Tuning a helical minibinder against an ArsR family regulator

The binder covered a largely hydrophobic surface formed by helices from both ends of the target chain, bordered by a serine and histidine in one place and an acidic loop in another. The target was a DNA-binding transcriptional regulator of the ArsR family from Alphaproteobacteria, and the 93-residue minibinder met it with two helices and their connecting loop.

Target sequence: MDTNEAIEAFGALSHPGRIAIFRLLVAAGPEGLAAGRIGEQLGQKQNTTSVNLSVLERSGLVSSQRDGRQVIYWANFEAVGGLVAFLLEDCCGSRSEACAPVAEILARPSIPQTEPVC

Starting binder: SPELEQELEAVEDLIEETKAHQAILQQFFADAIALLSRAIAAAAPSPRGAARLIQHVTNKLLDIEELVKQQLKQDLKDARRRHRRVKRAIAAQ

Computed backbone of the complex, before any changes:
């Protein structure tokens, strides 16, 4: 992931409505959610949800597929891994012994990157 | 014309949306830094290694915040220019 791709991804996530959608899709897992269910669960108008999903999809953070009459959206965990890699870029050259262990933990597919840690 | 009135409304909405995005940007990056700092501290094998990595990630996030901020500043400038053009076109009818 290059700097321009990172700017687009962080730009997409740095909006309250879009971060809420992204967290919901991370929690929904690989099955994803239809656009109508996303708006319903977040109390967002469907036009607002559609615009936010379009921005998130263009940034690479979500993917979609048509399933009959519906479009199903899910979080793109490969893109999340790319953001983590971008943040850790050049870290191993900086001689931080924490770099490799942290990179392994944060890159695990089963740990959402945007979810709060208790 | 109805088309110009629709465009006026769209550009005014774009301006308000861009200003709202600018307003929450600092808090978003502060929260991201805090979250990643906690995750790094929990995963790192040593306190000094954790501190160096936290500073590295913090610096990366602050650099990205500045670039997003500049992009939004330009977007707002462009939207305001478009707003003036549409208003003049409406006044000329």
């Amino acid at each position: 992931m290059d700097t321009n791709e990172a700017i687009e991804a962080f730009g997409a996530l740095s909006h309250p409505g879009r971060i809420a959608i992204f967290r919901l899709l991370v929690a929904a897992g690989p099955e994803g959610l239809a656009a109508g269910r996303i708006g319903e669960q977040l109390g967002q108008k469907q036009n607002t949800t559609s615009v936010n999903l379009s921005v998130l999809e263009r940034s690479g953070l979500v993917s979609s597929q048509r399933d009959g009459r519906q479009v199903i959206y899910w979080a793109n965990f490969e893109a999340v891994g790319g953001l983590v890699a971008f943040l850790l870029e050049d870290c191993c050259g900086s001689r931080s012994e924490a770099c490799a262990p942290v990179a392994e933990i944060l890159a695990r597919p089963s740990i959402p990157q945007t979810e709060p840690v208790c | 014309s109805p088309e110009l009135e629709q465009e006026l409304e769209a550009v005014e909405d774009l301006i308000e949306e861009t200003k709202a995005h600018q307003a929450i940007l600092q808090q978003f990056f502060a929260d991201a830094i805090a979250l990643l700092s906690r995750a790094i501290a929990a995963a790192a094998p040593s306190p000094r290694g954790a501190a160096r990595l936290i500073q590295h990630v913090t610096n990366k996030l602050l650099d990205i915040e500045e670039l997003v901020k500049q992009q939004l500043k330009q977007d707002l400038k462009d939207a305001r220019r478009r707003h003036r053009r549409v208003k003049r076109a409406i006044a000329a009818q």

All structures and binding outcomes described here were computed rather than measured. Each mutant was made from, and compared with, the best design so far, called the incumbent. Mutations always refer to the binder and were carried forward only when a mutant became the incumbent.

Mutant 1. The pair p.His21Met/p.Ser46His ranked far worse than the start. His21, in the first helix, had hydrogen-bonded to the target's Ser14 and Gly11 backbone, and loop residue Ser46 to target Glu97. Methionine cannot replace those histidine bonds, but the mutant could not be placed reliably, and either mutation may have been responsible.

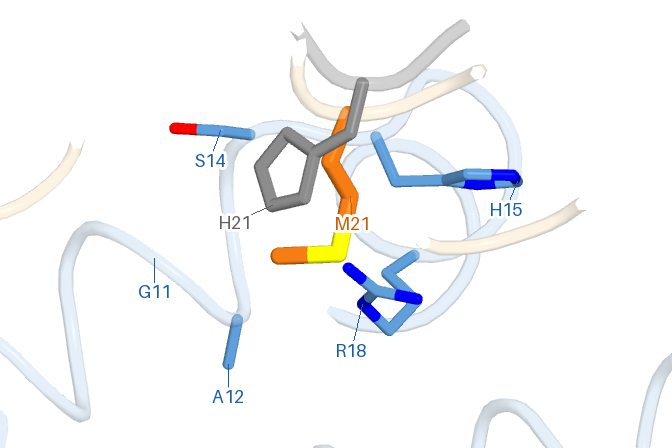
The site of p.His21Met, with the old side chain gray, the new one orange, and target residues including Gly11, Ser14 and His15 blue. The close-ups each come from a single predicted structure, whose polar contacts are dashed; the text follows the consensus of the predictions, so the two can differ.

Mutant 2. With p.His21Tyr/p.Ile24Met, predicted binding was much weaker. Ile24, a turn beyond His21, had rested against target Ser14 and Pro16. The larger tyrosine may have disturbed the hydrogen bonding at position 21, though no dependable structure emerged and the two effects could not be separated.

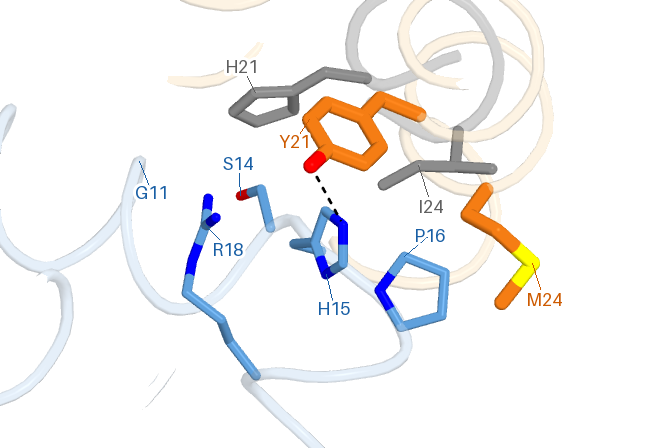
The p.His21Tyr/p.Ile24Met pair beside target Gly11, Ser14, His15 and Pro16.

Mutant 3. The mutation p.Glu17Ser greatly improved predicted binding, and this mutant became the incumbent. Serine kept the hydrogen bond from the first helix to target His15, while binder Lys60 traded its salt bridge with target Glu89 for a bond to that residue's backbone. A short, neutral partner may suit His15 better, although the contacts hardly explained so large a gain.

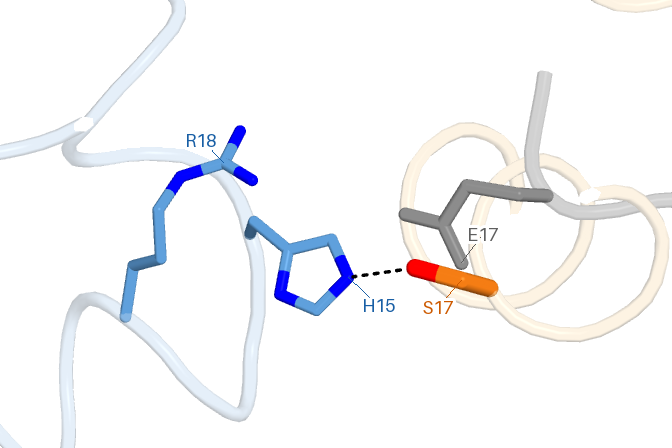
The p.Glu17Ser site with target His15 and Arg18.

Mutant 4. After p.Phe28Lys, the design was far less likely to bind, by the model. The ring had extended from the first helix to target Leu13, Ser14, Ile19 and Glu115. No convincing complex formed with lysine, probably because a flexible, charged chain is a poor substitute for a broad nonpolar ring.

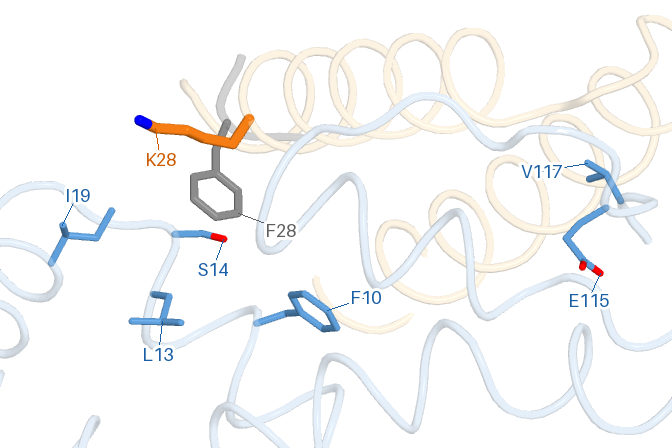
The p.Phe28Lys site among target Phe10, Leu13, Ser14 and Ile19.

Mutant 5. Predicted binding fell sharply with p.Leu36Asn, and the binder's position became uncertain. Leu36, in the first helix, had only grazed target Leu87, so direct contact explained little. Asparagine is polar and a poor helix former, and may have destabilized the binder itself.

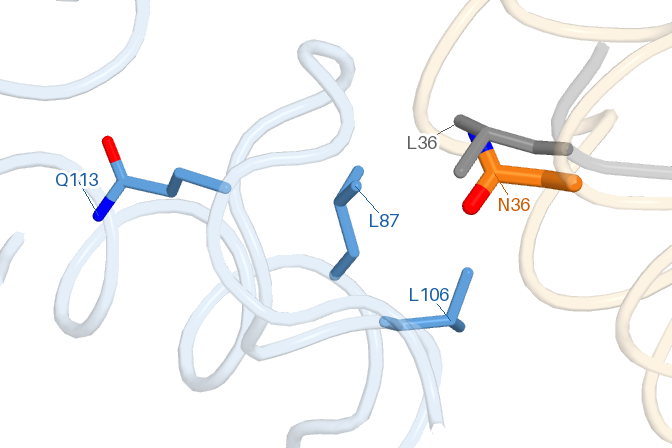
The p.Leu36Asn site near target Leu87, Leu106 and Gln113.

Mutant 6. Introducing p.Lys60Phe made the design rank far worse. From the second helix, Lys60 had lain against target Leu87 and hydrogen-bonded to the backbone of target Phe86 and Glu89. A phenyl ring has no donor for backbone carbonyls, which may explain why no reliable binding arrangement was found.

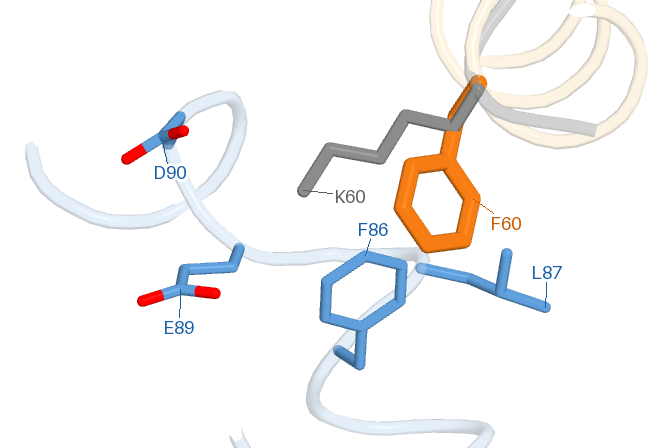
The p.Lys60Phe mutant laid onto the incumbent's pose, with target Phe86, Leu87, Glu89 and Asp90.

Mutant 7. For p.Ala44Gly/p.Lys60Leu, predicted binding was greatly reduced, with no trustworthy complex. Loop residue Ala44 had scarcely reached target Val102. Leucine lacks the amine that bonded to the target backbone, making position 60 the likelier cause, though glycine could also have loosened the loop.

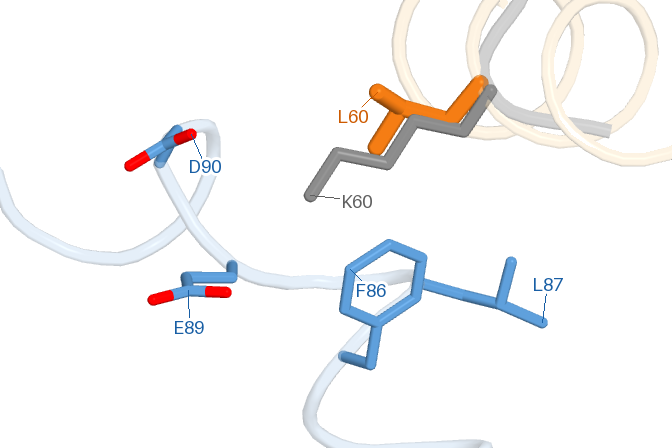
The p.Lys60Leu mutation overlaid on the incumbent's pose, beside target Phe86, Leu87 and Glu89.

Mutant 8. The combination p.Ala20Ile/p.Leu53Met left predicted binding essentially unchanged, so the incumbent stayed. In the first helix, Ile20 met target Pro16 more fully than alanine had. In the second, Met53 kept target Cys91 and Val102 but exchanged Leu88 for Cys99. Binder Glu9 and Asp13 also gained salt bridges to target Lys45, showing that new contacts need not bring a net benefit.

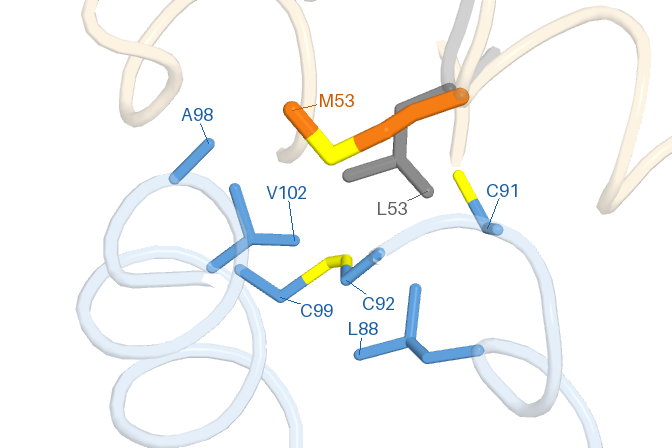
The p.Leu53Met site among target Leu88, Cys91, Cys99 and Val102.

Mutant 9. With p.Leu67Ala, the modelled interface improved, and the mutation was carried forward. Alanine still touched target Ile7 from the second helix. Binder Leu35 and Leu36 gained contacts with target Gln113 and Leu106, respectively, while binder Ile64 lost target Phe86. The smaller side chain perhaps let the helices settle more comfortably.

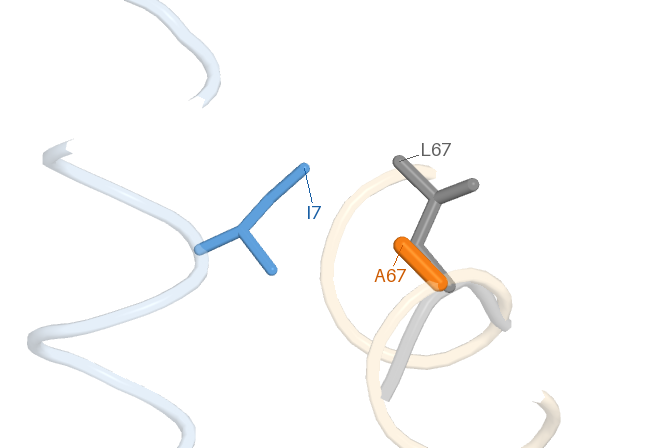
The p.Leu67Ala site next to target Ile7.

Mutant 10. The p.Phe28Pro mutant ranked far worse and had no well-defined position on the target. It lacked the ring that had contacted target Phe10, Leu13, Ser14 and Ile19. Proline also has no backbone amide hydrogen, so it may have distorted the first helix.

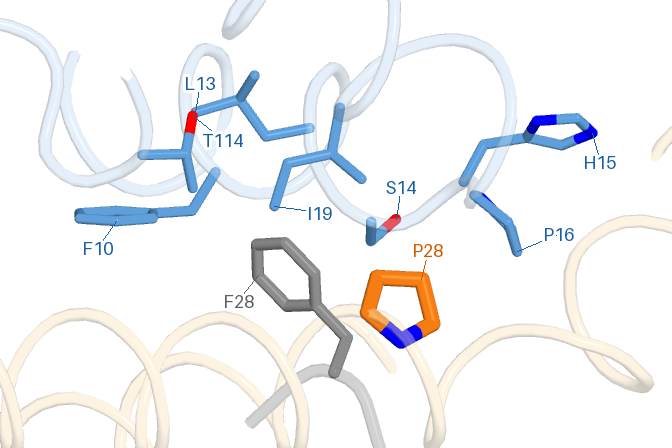
The p.Phe28Pro site with target Phe10, Leu13, Ser14 and Ile19.

Mutant 11. Combining p.His21Thr/p.Leu61Trp made binding much less likely, by the model. His21 had bonded to target Gly11 and Ser14, while Leu61, in the second helix, had nestled against target Phe10 and Leu87. Threonine may have been too short or tryptophan too bulky, but the predicted complex was too uncertain to tell.

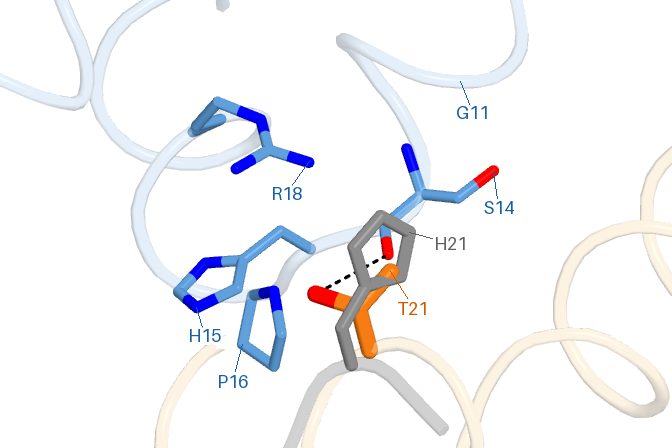
The p.His21Thr site facing target Gly11, Ser14 and His15.

Mutant 12. The modelled interface deteriorated markedly with p.His21Thr/p.Leu35Met. Thr21 bonded to the target's Ser14 backbone and Arg18 but lost histidine's bond to Gly11, and binder Ser17 lost its bond to target His15. Further along the first helix, Met35 made no lasting contact where leucine had met target Gln113 and Glu115. Either set of losses could have mattered.

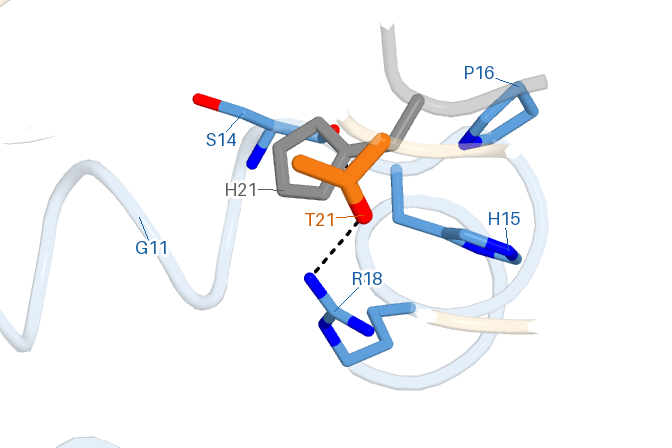
The p.His21Thr site with target Gly11, Ser14, His15 and Arg18.

Mutant 13. Predicted binding was far weaker for p.Ala32Thr/p.Leu61Gly, and the binding mode was unresolved. Ala32, in the first helix, had merely brushed target Gln113. Glycine removed the side chain that met target Phe10 and Leu87 and may have weakened the second helix, although threonine's share remained unknown.

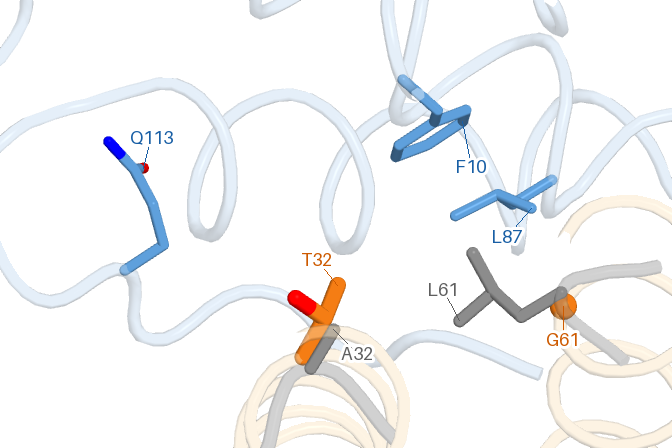
The p.Ala32Thr/p.Leu61Gly pair with target Phe10, Leu87 and Gln113.

Mutant 14. The design carrying p.Lys60Tyr ranked far worse and could not be positioned with confidence. Tyrosine can donate a hydrogen bond, but its rigid, neutral side chain presumably could not reproduce lysine's bonds to the backbone of target Phe86 and Glu89.

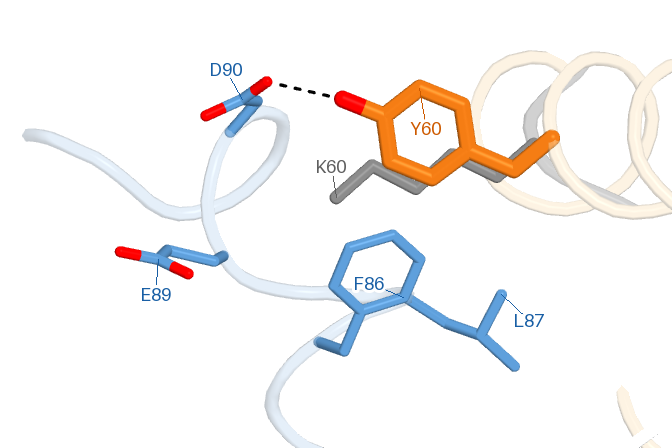
The p.Lys60Tyr mutant superimposed on the incumbent's pose, near target Phe86, Leu87 and Glu89.

Mutant 15. With p.Phe28His, predicted binding was heavily reduced, and no credible complex emerged. Histidine kept an aromatic ring, but a smaller and more polar one. Together with the lysine and proline results, this suggested that the patch around target Phe10 and Leu13 favored nonpolar bulk.

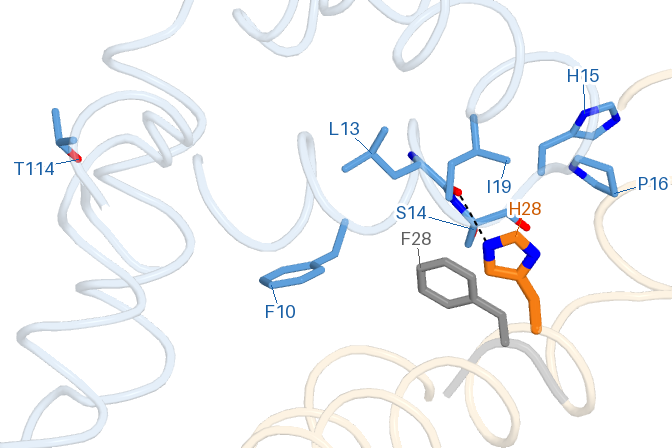
The p.Phe28His site beside target Phe10, Leu13, Ser14 and Ile19.

Mutant 16. The pair p.Ile24Phe/p.Val68Ile gave stronger predicted binding, and this mutant became the incumbent. Phe24 kept target Ser14, His15 and Pro16 and reached Ile19, which binder Phe28 released. In the second helix, Ile68 kept target Gly11 and added Phe10. Both larger side chains plausibly filled spare room, but neither was tested alone.

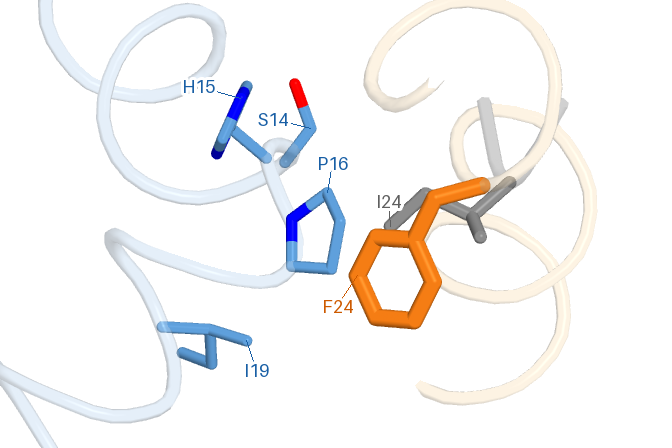
The p.Ile24Phe site against target Ser14, His15, Pro16 and Ile19.

The best design overall was mutant 16, which carried p.Glu17Ser/p.Ile24Phe/p.Leu67Ala/p.Val68Ile. It ranked far better than the start, and its interface was predicted with confidence.

Final binder: SPELEQELEAVEDLIESTKAHQAFLQQFFADAIALLSRAIAAAAPSPRGAARLIQHVTNKLLDIEEAIKQQLKQDLKDARRRHRRVKRAIAAQ

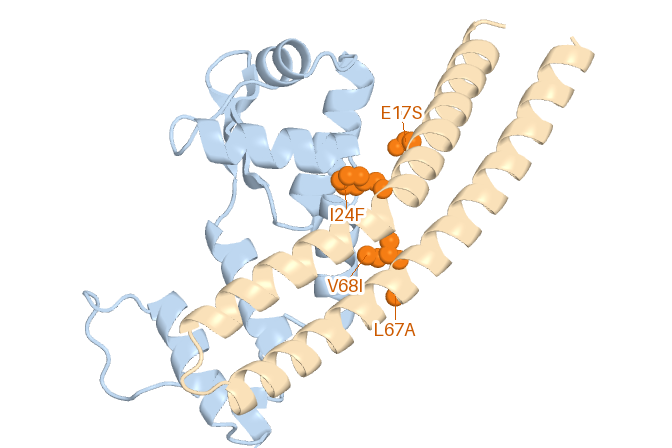
The whole final complex, with the target pale blue, the binder pale orange and side chains that differ from the start as orange spheres.

Overall, the predictions favored a hydrophobic face flanked by specific hydrogen bonds. Binder Phe28, Phe29, Leu61, Ile64 and Ile68 gathered around target Phe10, while binder Ile40, Ala43 and Leu53 covered target Val102. On one flank, binder Ser17 and His21 bonded to the target's stretch from Gly11 to His15. On the other, binder His56 and Lys60 bonded to the target backbone from Phe86 to Glu89.

The preferred side chains were a small neutral polar one at binder position 17, a large nonpolar ring at 28, a flexible, positively charged donor at 60 and a small residue at 67. Paired mutations also supported, less directly, histidine at 21, leucine at 61 and larger hydrophobic residues at 24 and 68. The predictions argued against charge, polarity or proline at 28, asparagine in place of leucine at 36, and trading the amine of Lys60 for a hydrophobic or aromatic group.